# Designing an antibody Fv against a YlxR domain protein

The target is a YlxR domain-containing protein from a Chloroflexota bacterium, possibly just one domain of it. Its site spans helices, strands and loops, and is rich in basic side chains.

Target sequence: MTKSRHIPLRSCIACGLKIPKRQLIRIVNTEQSSVTVDIVGREPGRGAYVCRSPNCWGQVFEKGILDRTFKQRISTKDLEPIRTYYQENVARQDS

Starting antibody Fv: VH: EVKLEESGAELVRPGASVTLSCAASGYTFTDYYMHWVKQPPVGGLEWIGTLDPEFGDTAYNQNFKGRATLTADKSSSTAYMELRSLTSEDSAVYYCTRLPVPDDDDPEDDYFDYWGQGTSVTVSS VL: DIQMTQSPSSLSASLGGKVTITCQSSQDIKKYVGWYQHKPGKGPRLLIHYSSKLGPDIPSRFSGSGSGRDYSFSISNLEPEDTATYYCLQLLGSSLTFGAGTKLELK

This is the structural model for those sequences.
Amino acid sequence: MTKSRHIPLRSCIACGLKIPKRQLIRIVNTEQSSVTVDIVGREPGRGAYVCRSPNCWGQVFEKGILDRTFKQRISTKDLEPIRTYYQENVARQDS
Amino acid sequence: EVKLEESGAELVRPGASVTLSCAASGYTFTDYYMHWVKQPPVGGLEWIGTLDPEFGDTAYNQNFKGRATLTADKSSSTAYMELRSLTSEDSAVYYCTRLPVPDDDDPEDDYFDYWGQGTSVTVSS
Amino acid sequence: DIQMTQSPSSLSASLGGKVTITCQSSQDIKKYVGWYQHKPGKGPRLLIHYSSKLGPDIPSRFSGSGSGRDYSFSISNLEPEDTATYYCLQLLGSSLTFGAGTKLELK
Repeated sequence: MTKSRHIPLRSCIACGLKIPKRQLIRIVNTEQSSVTVDIVGREPGRGAYVCRSPNCWGQVFEKGILDRTFKQRISTKDLEPIRTYYQENVARQDS
Repeated sequence: EVKLEESGAELVRPGASVTLSCAASGYTFTDYYMHWVKQPPVGGLEWIGTLDPEFGDTAYNQNFKGRATLTADKSSSTAYMELRSLTSEDSAVYYCTRLPVPDDDDPEDDYFDYWGQGTSVTVSS
Repeated sequence: DIQMTQSPSSLSASLGGKVTITCQSSQDIKKYVGWYQHKPGKGPRLLIHYSSKLGPDIPSRFSGSGSGRDYSFSISNLEPEDTATYYCLQLLGSSLTFGAGTKLELK
């Protein structure tokens, strides 16, 4: 018998869709003040969740959304790891 | 009975690529992340990366980024690792192992409970 | 990335004795550390998780402790089967890191 019966729901920060958090990608602002994708789900801190849709990820790269979510200024340079993740993992999975 | 059955030994040339497989049975394949670990002949274990087999999400050790690609086929419950641009430093035994997918917001007390038998890769000129 | 400094790199010990292995992390890993036994020809075996909890079916002569950045692992009443390489593994954050390993030989 599996242990998981109750799966937490989260809202995508771009489109507002509320679905099980595993169907979303977690972006976290780490204790080292870097922004990264947290696939394993073990990074400490409050996360922001994004659909796997290219439309939602396009909005993530727009300034202001992550700044408001993390209450911190997020530069274009700080977003580079996130953009790299999207291009390698999210954009390729459109098939 | 949980089993992770890895593909057979590989002998490859420098510069080539290899794809290793890990066939899972005895559990719901998509309930666990699949991880890959390198054991070189000299030195210790090194984590390569992880794959979410349901959604294809991956994370990699920086040392393998750009050279390793993790994938899965849900219909056959099989995980794959491709290593490209092989050198003699890639000669090692490669393990697959599983880690539960968390079902709440906080990190859980998880561990690698089952491992494959290992696949030996030898890179020789 | 979180670095794990494991010591010693090797040990030689007598049957019935006790050994202790340590790992220090480069940052607080909040007890998210496991200890694994590795023998040639086999996959690693979990011994201790969450700093101090025994894995399934692991004898209590294996033990672990520690918090923050400093962690210890001990084997008491050493048996011939304990000849192996032992690794700590940190499981906090988005990447995982093994210690360099400790080779244990029984005299």

Antibody residues carry HC (heavy chain) or LC (light chain), and unprefixed residues belong to the target. Numbering is sequential along each chain, not by an antibody scheme. All structures are modelled, and every outcome is a prediction drawn from them rather than a measurement.

At the start, HC Asp105 forms salt bridges with Arg10 and Lys21, and HC Asp110 with Arg42. In CDR-H2, HC Asp52 pairs with Arg22 and HC Asp57 with Arg52, while CDR-L3 lies along Arg42 to Pro44. Each design is made from, and compared with, the parent sequence, meaning the best one so far.

## CDR-H3 and the light-chain loops

Design 1. What does HC Leu99Tyr + LC Leu92Met + LC Ser94Asp do in CDR-H3 and CDR-L3?

Result: It is predicted to impair binding and is dropped. HC Tyr99 reaches Val40 and Arg42, which the leucine only grazes, and LC Met92 keeps the Pro44 contact. LC Asp94 trades a hydrogen bond to Glu43 for bonds to the Ile39 and Val40 backbone, but sits near Asp38. That repulsion, with backbone bonds to Arg42 lost elsewhere, may outweigh the added packing.

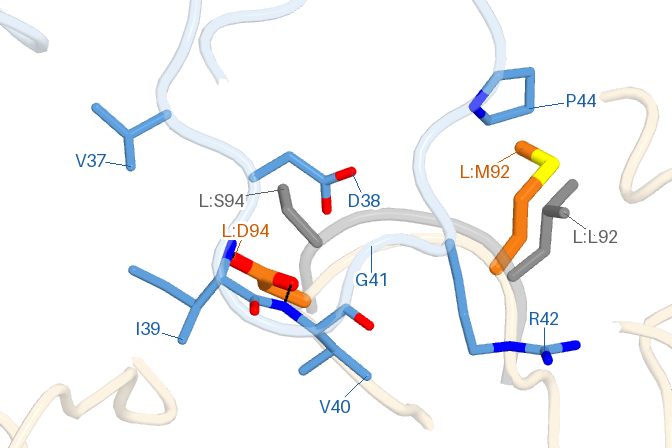
LC Ser94Asp and LC Leu92Met near Asp38, Ile39 and Pro44, with old side chains gray, new ones orange and target residues blue. Throughout, dashed lines are the polar contacts of just the one model drawn; the text goes by what most predictions agree on, which may be fewer bonds.

Design 2. How does HC Val101Asp + LC Leu91Glu fare in the same loops?

Result: Predicted affinity decreases sharply, so the parent sequence stays. HC Val101 originally rests against Arg22 and LC Leu91 against Arg42. Acids might seem natural partners for arginines, but the variant cannot be placed reliably, leaving the cause open.

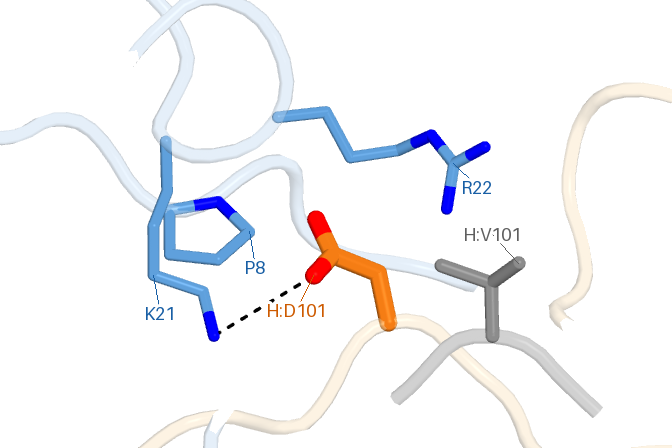
HC Val101Asp with Pro8, Lys21 and Arg22.

Design 3. What follows from HC Leu99Arg + HC Pro102Asp + LC Lys30Arg, in CDR-H3 and CDR-L1?

Result: The swaps are predicted to improve binding, and all enter the parent sequence. Where the proline only skims Val40, HC Asp102 forms a salt bridge with Arg42. HC Arg99 presses against Val40, though close to the like charge of Arg42, and LC Arg30 loses the lysine's bridge to Glu31. The gains around Val40 and Arg42 plausibly outweigh these costs, but no swap is isolated.

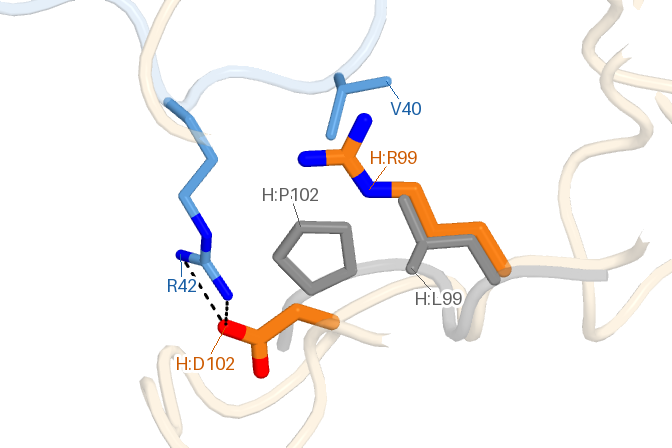
HC Pro102Asp and HC Leu99Arg with Val40 and Arg42.

## CDR-H2 and the surrounding loops

Design 4. What is the effect of HC Phe55Asn + HC Asp57Glu + LC Tyr32Phe, in CDR-H2 and CDR-L1?

Result: The predicted effect is strongly negative, and nothing is kept. In the parent sequence, HC Phe55 lies against Arg22, Gln23 and Arg52, HC Asp57 bonds to Arg52 and Tyr85, and LC Tyr32 touches Arg42. No dependable structure emerges to show which contacts suffer.

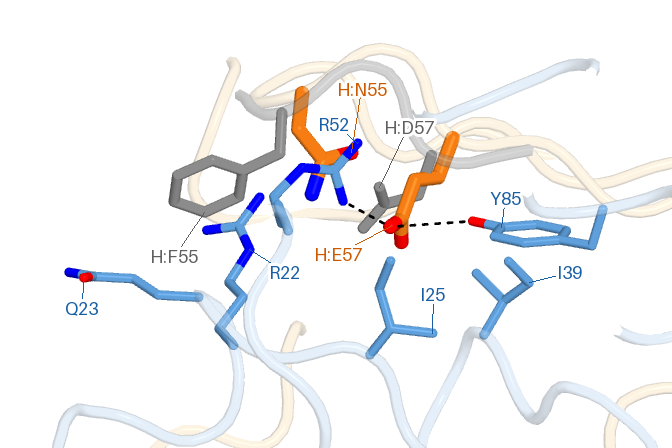
HC Asp57Glu and HC Phe55Asn with Arg22, Ile39, Arg52 and Tyr85.

Design 5. What about HC Phe55Asn + HC Arg99Leu + HC Asp102Val, spanning CDR-H2 and CDR-H3?

Result: This is predicted to impair binding severely and is discarded. It removes the aromatic ring, the arginine beside Val40 and the acid paired with Arg42. Any of these losses could matter, and the binding geometry is uncertain.

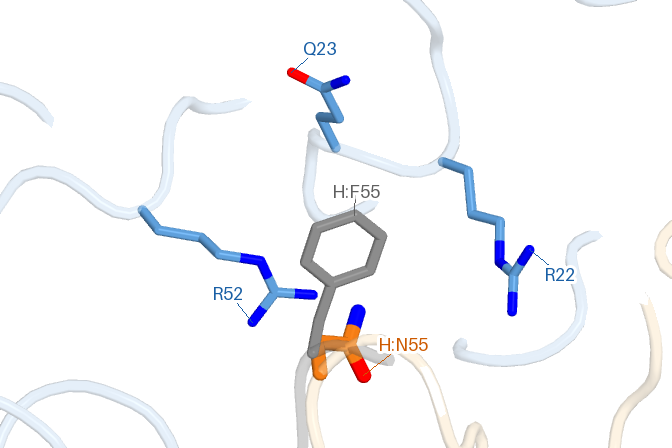
HC Phe55Asn with Arg22, Gln23 and Arg52.

Design 6. How does the related set HC Phe55Asn + HC Arg99Leu + HC Asp110Tyr behave?

Result: Predicted affinity again decreases steeply, and the parent sequence stands. This time the acid taken from Arg42 is HC Asp110, and there is no trustworthy pose. HC Phe55Asn is common to Designs 4 to 6, which makes it a suspect, although it never appears alone.

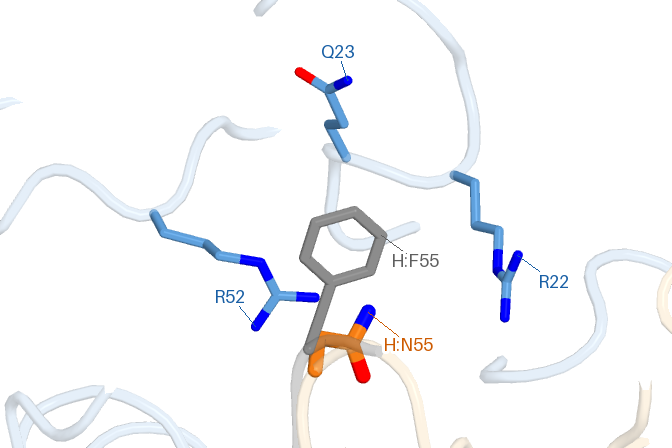
HC Phe55Asn in this design, alongside Arg22, Gln23 and Arg52.

Design 7. What happens with HC Val101Thr + LC Ser94Glu, in CDR-H3 and CDR-L3?

Result: The predicted effect is large and negative, so both are dropped. HC Thr101 keeps the valine's contact with Arg22, while HC Arg99 leaves Val40. LC Glu94 gains bonds to the Ile39 and Val40 backbone but approaches Asp38. As in Design 1, repulsion between acids is a likely contributor.

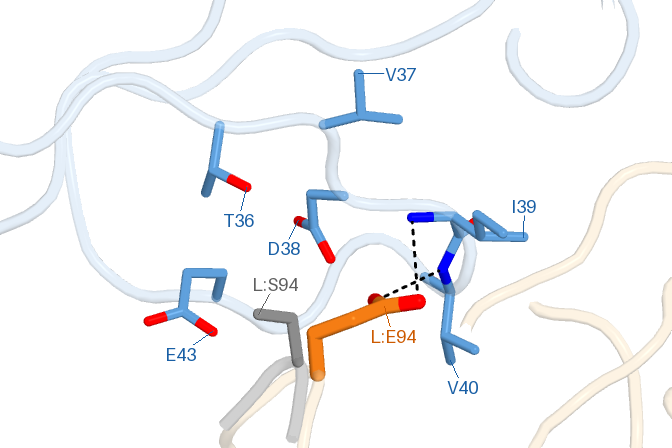
LC Ser94Glu with Asp38, Ile39, Val40 and Glu43.

Design 8. How does HC Asp52Gln + HC Asp102Tyr, replacing acids in CDR-H2 and CDR-H3, compare?

Result: Predicted affinity is about unchanged, and the parent sequence is retained. The salt bridges from these positions to Arg22 and Arg42 disappear. Instead, HC Gln52 meets Ile39, HC Tyr102 meets Arg5, and HC Asp57 settles against Tyr85 and Asn89. New packing may offset the lost charge pairs.

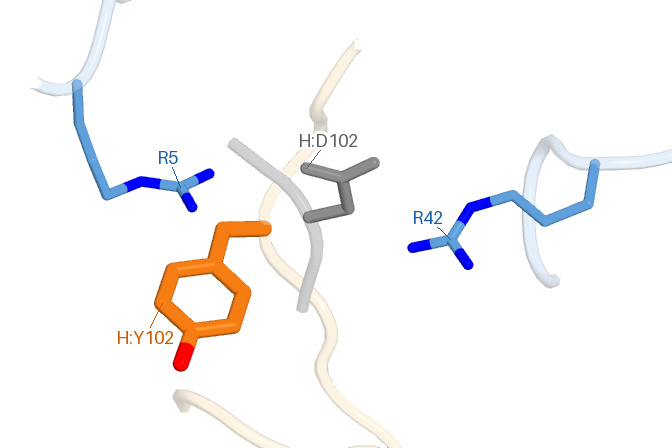
HC Asp102Tyr with Arg5 and Arg42.

Design 9. What does HC Thr58Gln + LC Arg30Tyr do in CDR-H2 and CDR-L1?

Result: The pair is predicted to impair binding greatly and is set aside. Beforehand, HC Thr58 hydrogen-bonds to Asn89 and LC Arg30 only brushes Pro44. These modest contacts do not explain so large a change, and the variant has no reliable placement.

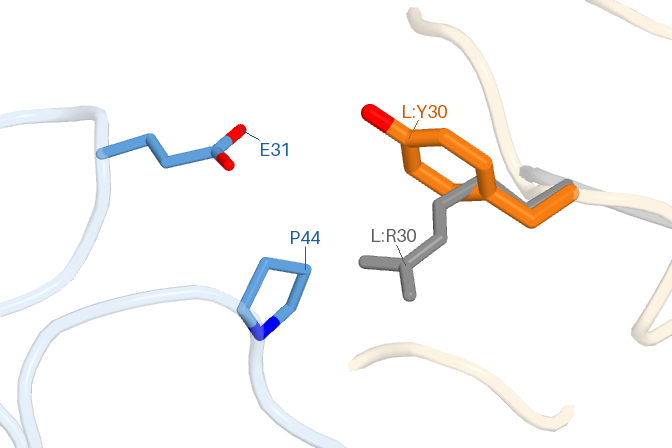
LC Arg30Tyr laid onto the parent sequence's pose, with Glu31 and Pro44.

## Around the acidic stretch of CDR-H3

Design 10. What comes of HC Asp103Phe + HC Asp110Glu + LC Arg30Ile?

Result: Predicted affinity decreases markedly, and none is carried forward. HC Phe103 leans on Arg22, where the aspartate lightly touches both that residue and Arg5 to Pro8. HC Glu110 preserves the Arg42 bridge, LC Ile30 makes no lasting contact, and HC Phe55 leaves Gln23. With other contacts gained, the size of the loss is unexplained.

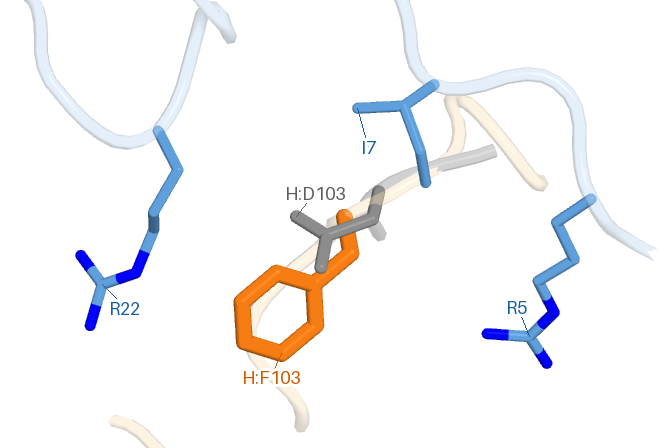
HC Asp103Phe with Arg5, Ile7 and Arg22.

Design 11. How do the aromatic swaps HC Asp102Trp + HC Asp106Tyr fare?

Result: Their predicted effect is negative, so the parent sequence stays. HC Trp102 still touches Arg42 but cannot form a salt bridge, and HC Tyr106 loses the backbone bond to it. HC Asp104 takes over Lys21 from HC Asp105. Weaker polar pairing with Arg42 may be the cost.

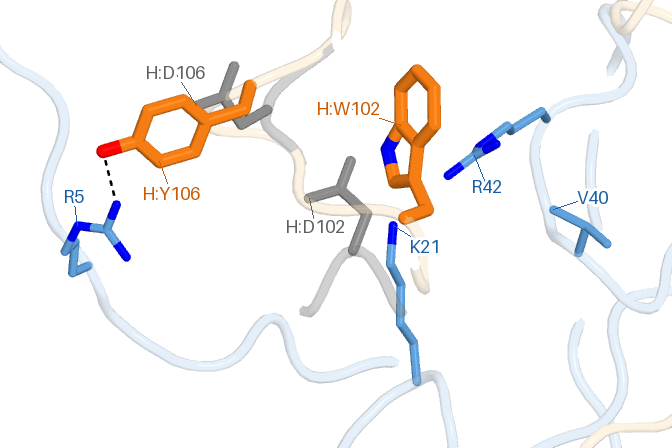
HC Asp102Trp and HC Asp106Tyr with Arg5, Lys21, Val40 and Arg42.

Design 12. What is the effect of HC Asp110Asn + LC Tyr32Arg, in CDR-H3 and CDR-L1?

Result: Predicted affinity increases, and both join the parent sequence. HC Asn110 lies against Arg42 without the old salt bridge, and LC Arg32 gives up the tyrosine's contact there. HC Asp102 also loses its Arg42 bridge. Meanwhile, the HC Pro100 backbone bonds to Arg42, and HC Tyr33 and HC Ala59 engage Ile39. The loops may settle into a closer fit that repays the lost bridges.

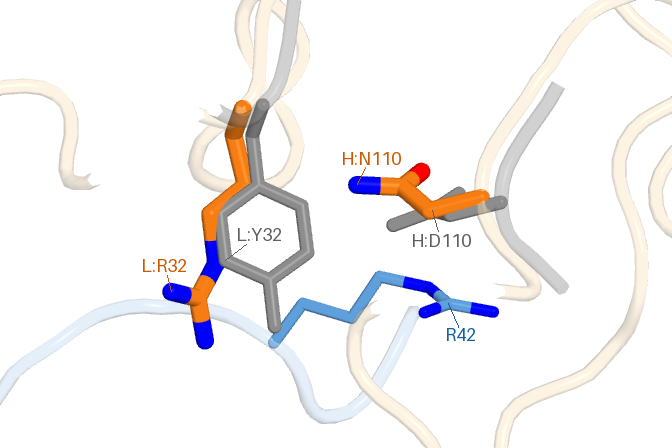
HC Asp110Asn and LC Tyr32Arg with Arg42.

Design 13. What does HC Phe55Asn + HC Asp102Ile do in this background?

Result: It is predicted to impair binding substantially and is not kept. HC Asn55 holds on to Arg52 but lacks the ring's contact with Arg22. HC Ile102 stays against Arg42, yet forfeits the salt bridge and backbone bond that the aspartate now makes with Lys21. Losing hold of the adjacent Lys21 and Arg22 together probably contributes.

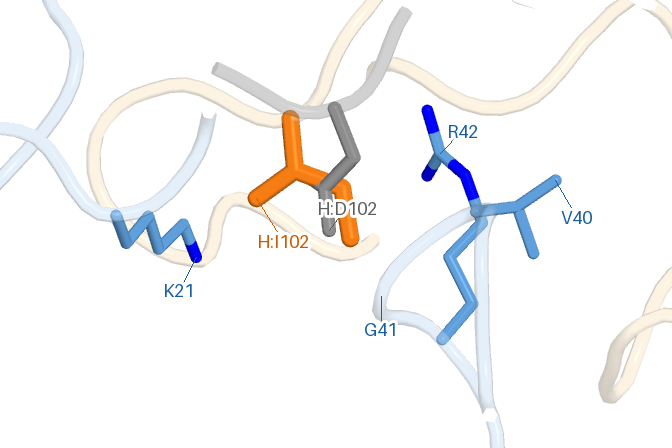
HC Asp102Ile with Lys21, Val40 and Arg42.

Design 14. How does HC Phe55Lys + HC Asp105Leu + HC Asp109Glu compare?

Result: The predicted effect is heavily negative, leaving the parent sequence in place. The swaps remove the acid bridging Arg10 and Lys21, put a positive charge where the ring meets Arg22 and Arg52, and lengthen a residue whose backbone bonds to Arg42. A poorer charge match is plausible, but the structure is too uncertain to confirm it.

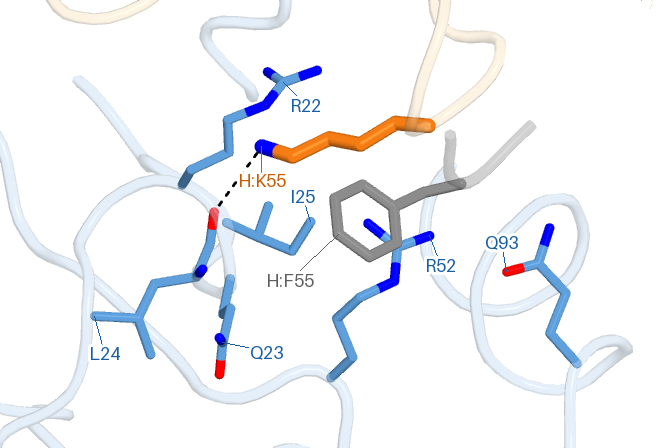
HC Phe55Lys with Arg22, Gln23, Arg52 and Gln93.

## The loops around Ile39 and Arg22

Design 15. What follows from HC Phe112Leu + LC Ser94Asn, in CDR-H3 and CDR-L3?

Result: The pair is predicted to improve binding and is carried forward. HC position 112 has no stable target contact before or after. LC Asn94 keeps the backbone bond to Glu43 and adds packing against Ile39. Unlike the acids tried here, it reaches Ile39 without bringing a negative charge to Asp38. That may explain the gain, though HC Leu112 could act indirectly.

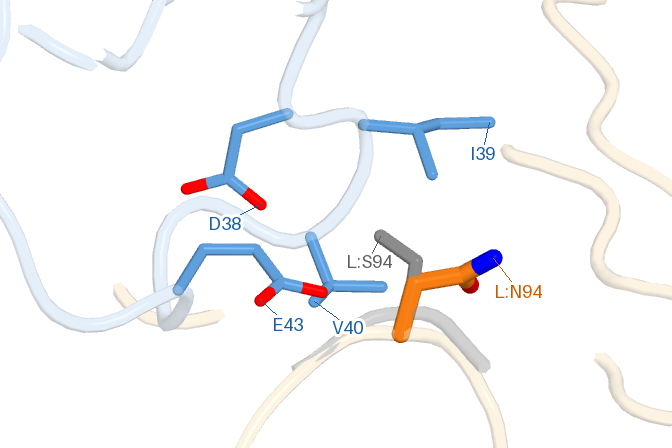
LC Ser94Asn with Asp38, Ile39, Val40 and Glu43.

Design 16. What happens with HC Asp52Leu + LC Arg32Tyr, in CDR-H2 and CDR-L1?

Result: The predicted effect is roughly neutral, and neither is adopted. HC Leu52 loses the Arg22 bridge, but HC Asp31 and HC Glu54 form their own, and LC Tyr32 returns to Arg42. Nearby acids appear able to stand in for HC Asp52.

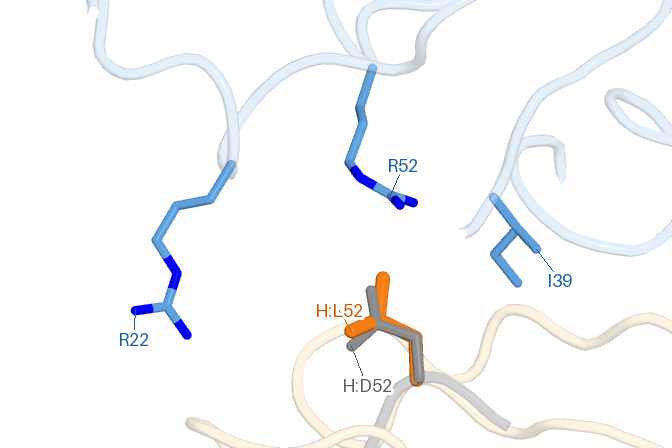
HC Asp52Leu with Arg22, Ile39 and Arg52.

Design 17. How does HC Thr50Val + HC Phe55Ser fare in CDR-H2?

Result: Predicted affinity holds about level, and the parent sequence stays. HC Val50, like the threonine, only skims Ile39 and Val40. HC Ser55 gives up the ring's packing, while HC Glu54 moves against Arg22 and HC Thr58 bonds to Asn89. These shifts may compensate, so the ring is not indispensable here.

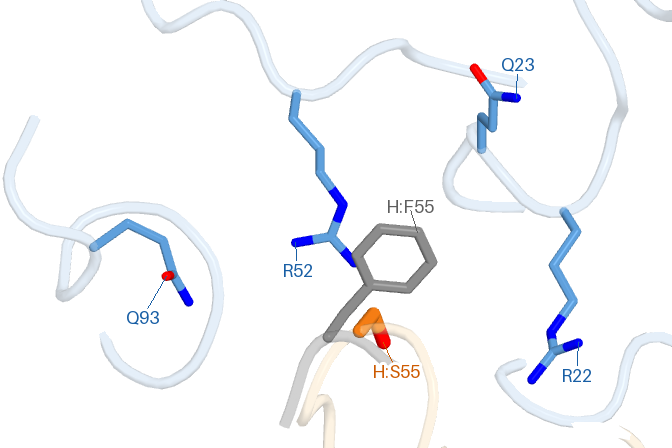
HC Phe55Ser with Arg22, Gln23, Arg52 and Gln93.

Design 18. What does HC Phe55Leu + HC Asp105Tyr do across CDR-H2 and CDR-H3?

Result: The predicted effect is probably negative, and the swaps are dropped. HC Leu55 retains only the Arg52 contact, and HC Tyr105 lets go of Pro8, Arg10 and Lys21. Since Design 17 tolerates losing the ring, the missing salt bridges are the likelier cost.

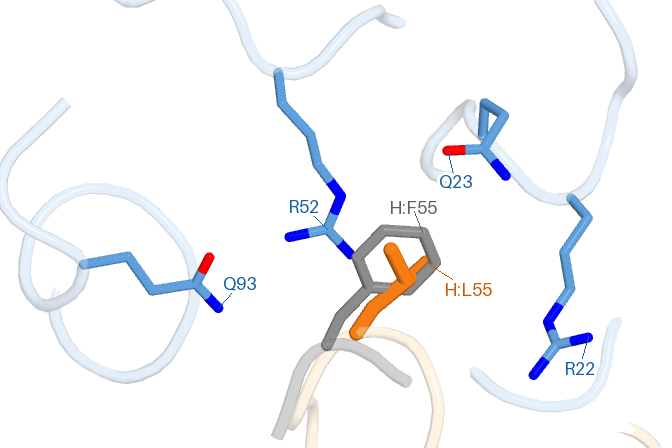
HC Phe55Leu with Arg22, Gln23, Arg52 and Gln93.

## The whole interface

Design 15 is the best overall, with a confidently modelled interface and predicted affinity far above the start. It carries HC Leu99Arg + HC Pro102Asp + HC Asp110Asn + HC Phe112Leu + LC Lys30Arg + LC Tyr32Arg + LC Ser94Asn.

Final sequence: VH: EVKLEESGAELVRPGASVTLSCAASGYTFTDYYMHWVKQPPVGGLEWIGTLDPEFGDTAYNQNFKGRATLTADKSSSTAYMELRSLTSEDSAVYYCTRRPVDDDDDPEDNYLDYWGQGTSVTVSS VL: DIQMTQSPSSLSASLGGKVTITCQSSQDIRKRVGWYQHKPGKGPRLLIHYSSKLGPDIPSRFSGSGSGRDYSFSISNLEPEDTATYYCLQLLGNSLTFGAGTKLELK

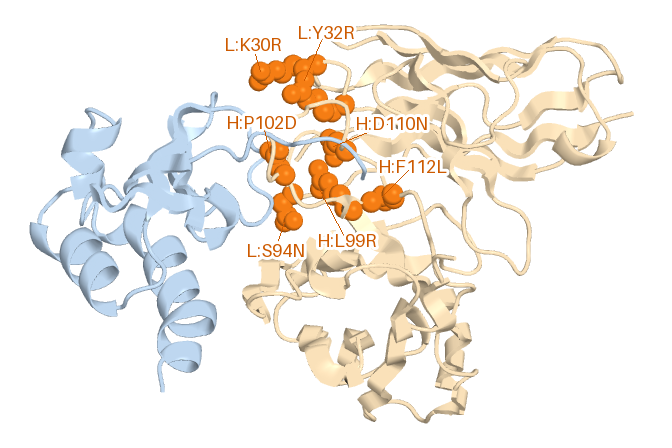
The final complex, with the target pale blue, the binder pale orange and side chains that differ from the start as orange spheres.

Because the swaps come in groups, preferences at single positions are inferences. The predictions favor an acidic CDR-H3 facing the target's basic residues: HC Asp102 at Lys21, HC Asp103 and HC Asp104 at Arg5, and HC Asp105 at Arg10 and Lys21. Arg42 need not have a salt bridge, since backbone bonds from HC Pro100 and HC Asp109, with packing from neutral HC Asn110, appear to suffice.

They also favor close contact around Ile39, supplied by HC Tyr33, HC Ala59, a neutral amide at LC position 94, and HC Asp57, which also pairs with Arg52. LC Arg30 and LC Leu92 cover Pro44, with the arginine reaching Glu31 in this model. Phenylalanine at HC position 55 spans Arg22, Gln23 and Arg52, although serine is tolerated in one pairing, and HC Asp52 seems replaceable.

The predictions argue against an acid at LC position 94 beside Asp38, against asparagine or lysine at HC position 55, and against most trades of CDR-H3 aspartates for hydrophobic or aromatic side chains.